# Fitting a helical minibinder to MobC

This site on the plasmid mobilization relaxosome protein MobC, from Eubacteriales, poses a packing problem. Its helices present a long stretch of aliphatic and aromatic side chains, interspersed with asparagines and basic residues. A binder has to cover that greasy surface closely while leaving the polar groups either water or a hydrogen-bond partner. All structures and binding outcomes below were computed, and none was measured.

Target sequence: MARPKKQLPPPKDHQLTIRLTKDLYDVLTADAAAAGLPRTEYIRQLITNRKPVIKQEVVFNDPEILRIFRNLGHYGANLNQIARYLNQGGTITNQIWKDIRECIAEIYNIRDAVKEMAGEYRGSH

Starting binder, 87 residues: PTEAEKKELRRQIKATVGIIYDIAQVQLGYLANILKYLTKYANSSSGKNKLEYAENILEQIKLALDSFSDLQAAMQILADLQEKLAQ

Each variant was built on the current lead and compared with it. Substitutions are always in the binder, and residues in three-letter form belong to MobC unless marked as the binder's.

## 1. Position 65

Changing leucine 65 to methionine left the design about as likely to bind, by the model. On the binder's second helix, leucine had rested against Ile107 and Tyr108. Methionine kept Tyr108 and reached Arg111, while binder Phe68 picked up Ile107. This looked like an even trade, and the starting design remained the lead.

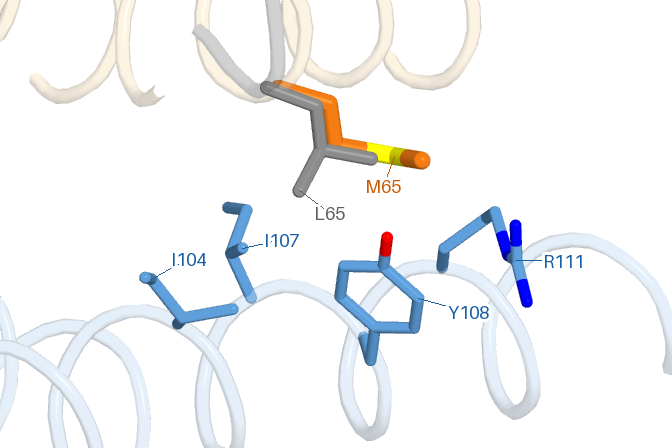
Leucine 65 (old side chain, gray) to methionine (new, orange), with target Ile104, Ile107, Tyr108 and Arg111 in blue. Only one of the repeated predictions is pictured each time, with dashes for its possible hydrogen bonds; the text goes by what most predictions agree on, which may be fewer bonds.

## 2. Position 31

With leucine 31 to phenylalanine, the model found binding far more likely. This first-helix leucine had touched Leu72 and Tyr75, whereas the ring met Leu72, Gly76, Cys103 and Ile107. Glycine leaves room on a helix surface, and the ring probably used it to bridge two target helices. Binder Leu28 shifted toward Gly76 and Asn80, and binder Gln27 lost its hydrogen bond to Tyr75. This became the current lead.

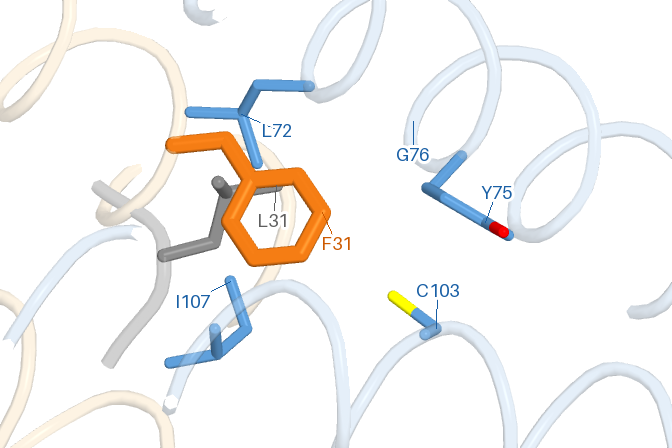
Leucine 31 to phenylalanine, among target Leu72, Tyr75, Gly76, Cys103 and Ile107.

## 3. Position 51

Leucine 51 to methionine made the design far less likely to bind, by the model, and was dropped. Leucine had sat against Ala118, Tyr121 and Arg122, early in the second helix. The variant could not be placed reliably, so blaming methionine's extra flexibility is only a guess.

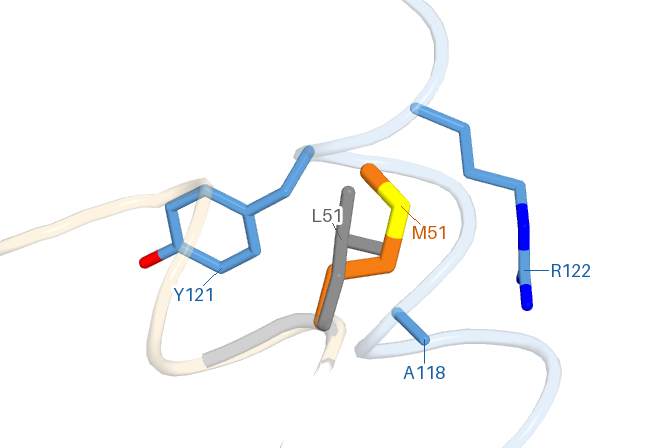
Leucine 51 to methionine, laid onto the earlier pose beside target Ala118, Tyr121 and Arg122.

## 4. Positions 20 and 38

Pairing isoleucine 20 to leucine with leucine 38 to valine made predicted binding far less likely, so the lead stood. Position 20 had only grazed Leu86, but position 38 had nestled against Ile65, Ile68 and Phe69. Valine may have been too short for that patch, although no dependable pose emerged and neither substitution was tested alone.

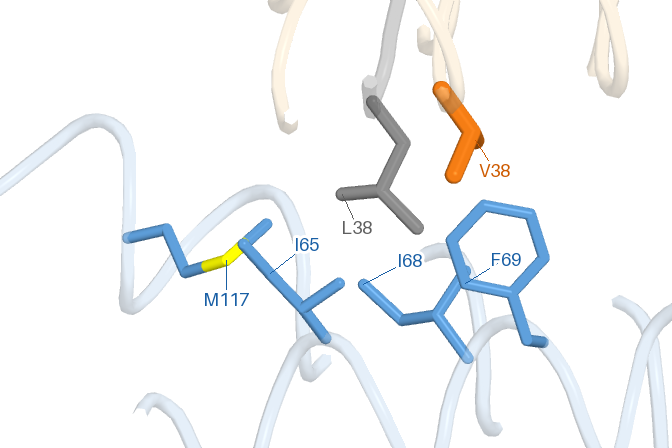
Leucine 38 to valine, with target Ile65, Ile68, Phe69 and Met117.

## 5. Positions 20, 42, 51 and 58

This variant combined isoleucine 20 to leucine, alanine 42 to isoleucine, leucine 51 to isoleucine and leucine 58 to phenylalanine. By the model it was far less likely to bind, and it was discarded.

Position 42 spread onto a broader patch including Val58, Val59 and Phe69, position 20 reached Ile92, and position 58 kept its partners. However, position 51 lost steady contact with MobC, and binder Phe31 left Cys103. Those losses may have outweighed the new packing, but no single substitution can be blamed.

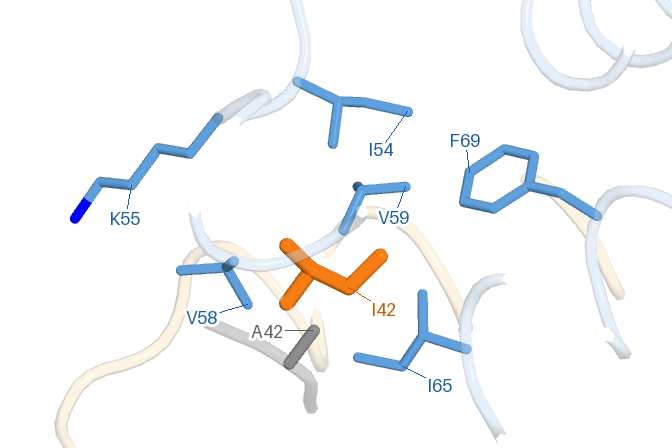
Alanine 42 to isoleucine, with target Ile54, Val58, Val59, Ile65 and Phe69.

## 6. Position 51

On its own, leucine 51 to valine lowered the modelled likelihood of binding and was not kept. Valine held Tyr121 and Arg122 but no longer reached Ala118, and binder Tyr41 came away from Tyr121. Since the longer methionine had also fared poorly, leucine's particular shape seemed to matter.

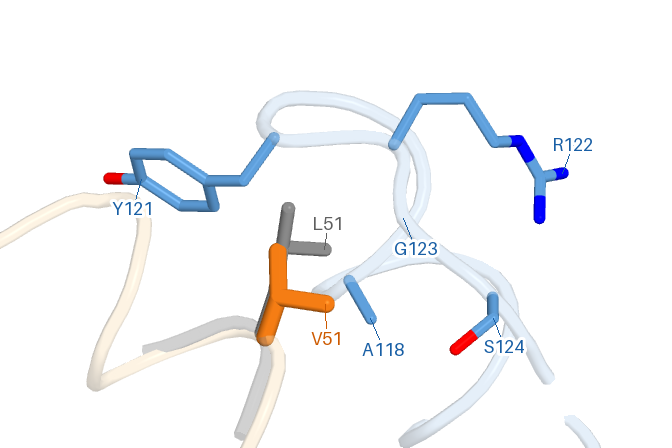
Leucine 51 to valine, near target Ala118, Tyr121 and Arg122.

## 7. Positions 17 and 34

Valine 17 to glycine together with isoleucine 34 to glutamine gave a design more likely to bind, by the model, and it took the lead. Glycine only brushed Leu86 and Asn87, where valine had packed, and glutamine stayed on Leu72. Binder Gln27 regained its hydrogen bond to Tyr75, while binder Phe31 exchanged Cys103 and Ile107 for target Ala33 and Ala34. These contacts did not readily explain the gain.

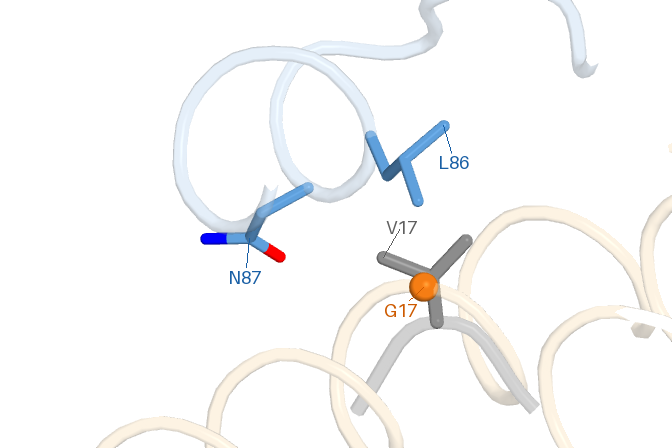
Valine 17 to glycine, beside target Leu86 and Asn87.

## 8. Position 34

Reverting glutamine 34 to isoleucine made binding more likely in the model, and this was carried forward. Both residues touched Leu72, but a hydrocarbon side chain presumably suited that neighbor better than an amide. Binder Tyr21 gained Arg84, binder Ala24 recovered Leu79, and binder Gln25 hydrogen-bonded to Asn80. The current lead now differed from variant 2 only by glycine 17, which showed that substitution to be favorable by itself.

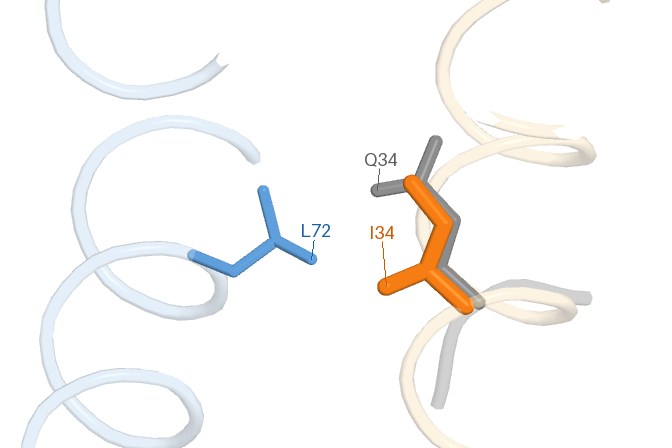
Glutamine 34 to isoleucine, next to target Leu72.

## 9. Positions 31, 41, 72 and 82

Phenylalanine 31 to tyrosine, tyrosine 41 to glutamate, glutamine 72 to tyrosine and glutamine 82 to threonine came together. The result was less likely to bind, by the model, and was set aside.

The binder adopted another pose, with tyrosine 31 hydrogen-bonded to Tyr75. Position 41 moved from Ile65, Met117 and Tyr121 to Ile92, while position 82 gave up hydrogen bonds to the backbone of Gly90 and Ile92. Altering both ends of the interface may have loosened the original arrangement.

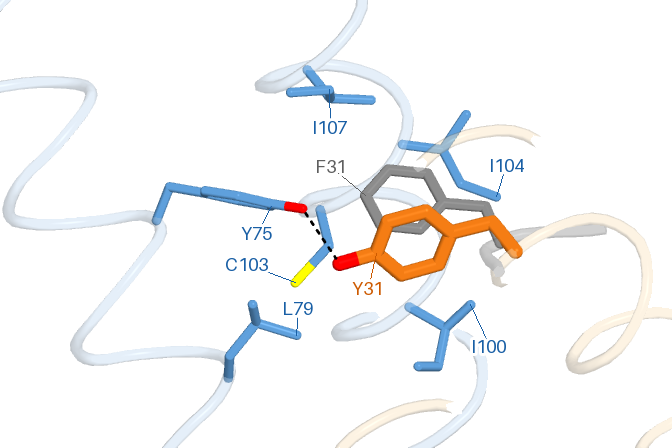
Phenylalanine 31 to tyrosine, with the old binder laid onto the new pose near target Tyr75, Leu79, Cys103 and Ile107.

## 10. Positions 18, 35, 54 and 61

Glycine 18 to arginine, leucine 35 to isoleucine, alanine 54 to leucine and isoleucine 61 to leucine jointly made predicted binding less likely, and the lead was unchanged. Position 18 lost its backbone hydrogen bond to Asn87. In a rearranged complex, position 35 left Phe69 and Leu72 for Ile100 and Ile104, and position 61 moved to Ile82 and Ala83. Added bulk at the formerly small positions 18 and 54 was a plausible but unproven cause.

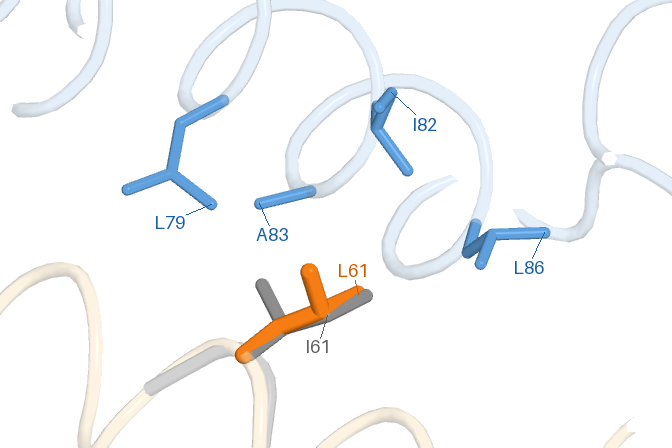
Isoleucine 61 to leucine, with the old binder laid onto the new pose near target Leu79, Ile82, Ala83 and Leu86.

## 11. Positions 50 and 51

After lysine 50 to tyrosine and leucine 51 to valine, the model rated binding less likely, and neither was retained. Tyrosine lay against Tyr121 as lysine had, but valine held neither of leucine's partners, Ala118 and Arg122. That echoed variant 6, leaving the tyrosine's own effect unknown.

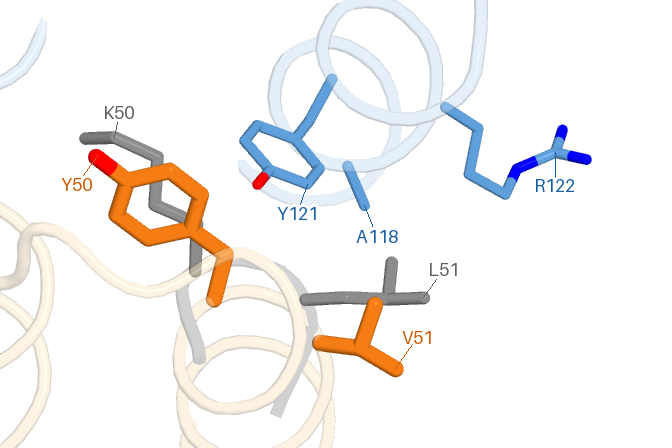
Lysine 50 to tyrosine and leucine 51 to valine, with target Ala118, Tyr121 and Arg122.

## 12. Positions 50 and 58

A variant carrying lysine 50 to glutamate and leucine 58 to alanine was less likely to bind, by the model, and did not replace the lead. Glutamate lost Tyr121, and alanine ended up by Leu86 in a different pose. Leucine had covered Arg111, Val114 and Lys115, probably using the hydrocarbon stems of the basic residues. Either loss could have unsettled the second helix.

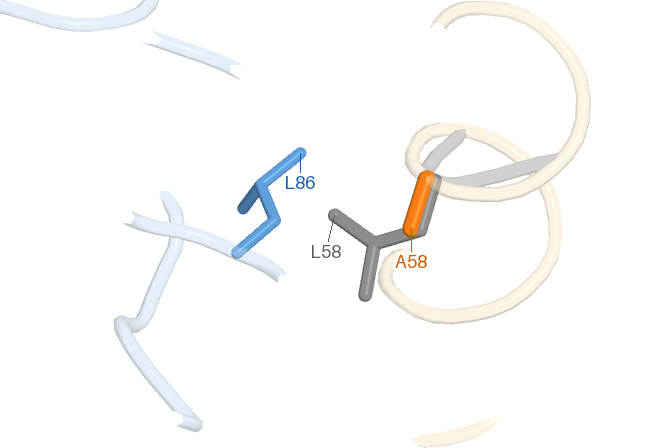
Leucine 58 to alanine, with the old binder laid onto the new pose beside target Leu86.

## 13. Positions 27, 35, 57 and 61

Here the substitutions were glutamine 27 to isoleucine, leucine 35 to isoleucine, isoleucine 57 to alanine and isoleucine 61 to leucine. Binding became more likely by the model, making this the current lead.

Position 27 now offered Leu79 a fully nonpolar partner, and position 35 kept Phe69 and Leu72. Alanine 57 largely withdrew from Val114, while leucine 61 traded Ile107 for Val114 and retained Ile110 and Arg111. Binder Leu38 also reached Val114, suggesting a collective repacking for which no one substitution earns the credit. The changes at 35 and 61, shared with variant 10, were evidently acceptable in this company.

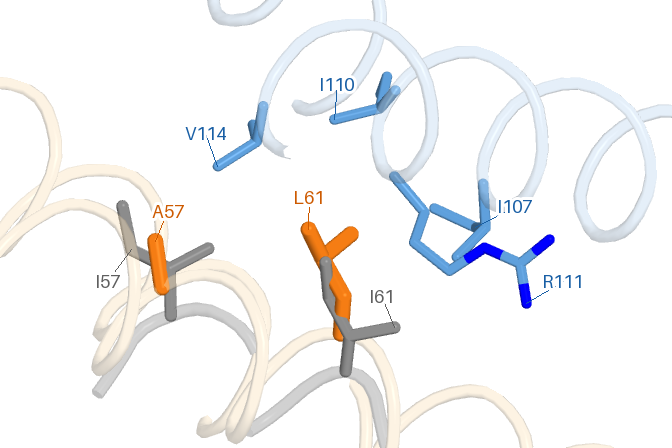
Isoleucine 61 to leucine and isoleucine 57 to alanine, with target Ile107, Ile110, Arg111 and Val114.

## 14. Position 58

Leucine 58 to tyrosine left the modelled likelihood of binding essentially unchanged, so leucine stayed. The ring kept Arg111 and Lys115 but lost Val114. An aromatic face can pair well with basic side chains, which may have offset the loss.

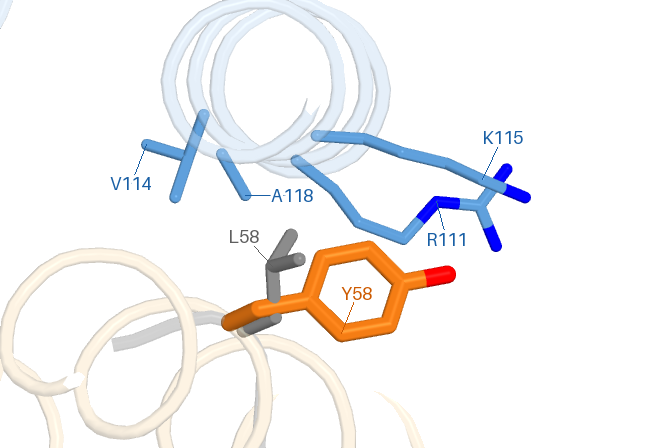
Leucine 58 to tyrosine, beside target Arg111, Val114, Lys115 and Ala118.

## 15. Position 68

With phenylalanine 68 to methionine, the design was about as likely to bind as before, by the model, and the lead held. Methionine retained Cys103 and Ile104, gave up Leu79 and Ile100, and added Ile107. This patch apparently accepted a large nonpolar side chain without requiring a ring.

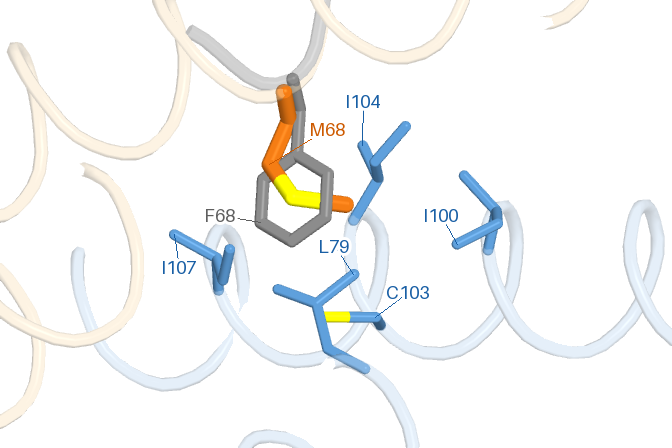
Phenylalanine 68 to methionine, among target Leu79, Ile100, Cys103, Ile104 and Ile107.

## 16. Positions 35 and 78

Isoleucine 35 to glutamine plus leucine 78 to methionine made predicted binding neither clearly more nor less likely, and the pair was not adopted. Glutamine preserved packing with Phe69 and Leu72 and hydrogen-bonded to the Phe69 backbone, perhaps paying for its polarity. Methionine covered Leu86 and Ile92 as leucine had.

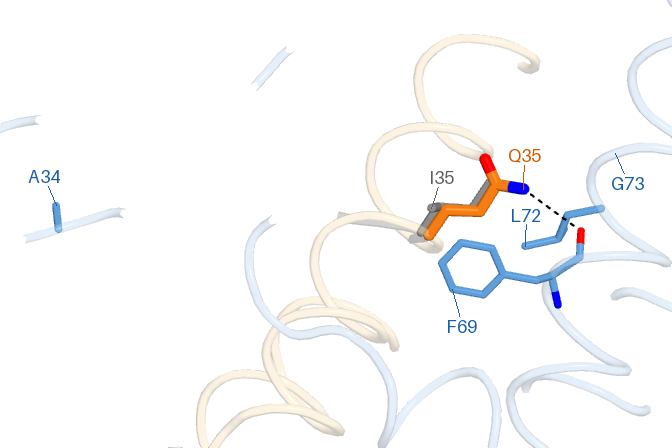
Isoleucine 35 to glutamine, with target Ala34, Phe69, Leu72 and Gly73.

## What MobC wants from a binder

The best design was variant 13, far more likely to bind than the start, by the model. It differed from the start at binder Gly17, Ile27, Phe31, Ile35, Ala57 and Leu61.

Final sequence: PTEAEKKELRRQIKATGGIIYDIAQVILGYFANIIKYLTKYANSSSGKNKLEYAENALEQLKLALDSFSDLQAAMQILADLQEKLAQ

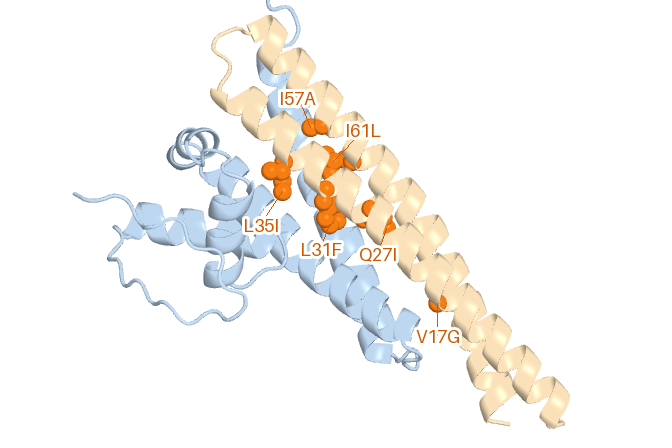
The whole final complex, with the target pale blue, the binder pale orange and side chains that differ from the start as orange spheres.

The predictions favor a continuous nonpolar face across both binder helices. On the first, the clearest preference is phenylalanine at 31, spanning Leu72, Gly76 and Ile107. Glycine at 17 and isoleucine at 34 are also favored, while support for aliphatic residues at 27 and 38 comes only from combined substitutions. On the second, they favor leucine at 51 against Ala118 and Arg122, with sizeable hydrophobic residues at 58, 61, 65 and 68. Tyrosine is tolerated at 58, and methionine at 65 or 68.

The best design also kept polar links that were never tested singly: binder Gln25 to Asn80, binder Glu55 to Arg122, and binder Gln82 to the backbone of Gly90 and Ile92.

The predictions argue against methionine or beta-branched residues at 51. More tentatively, they discourage shortening 38 or 58, adding bulk at 18 and 54, and placing glutamate at 41 or 50.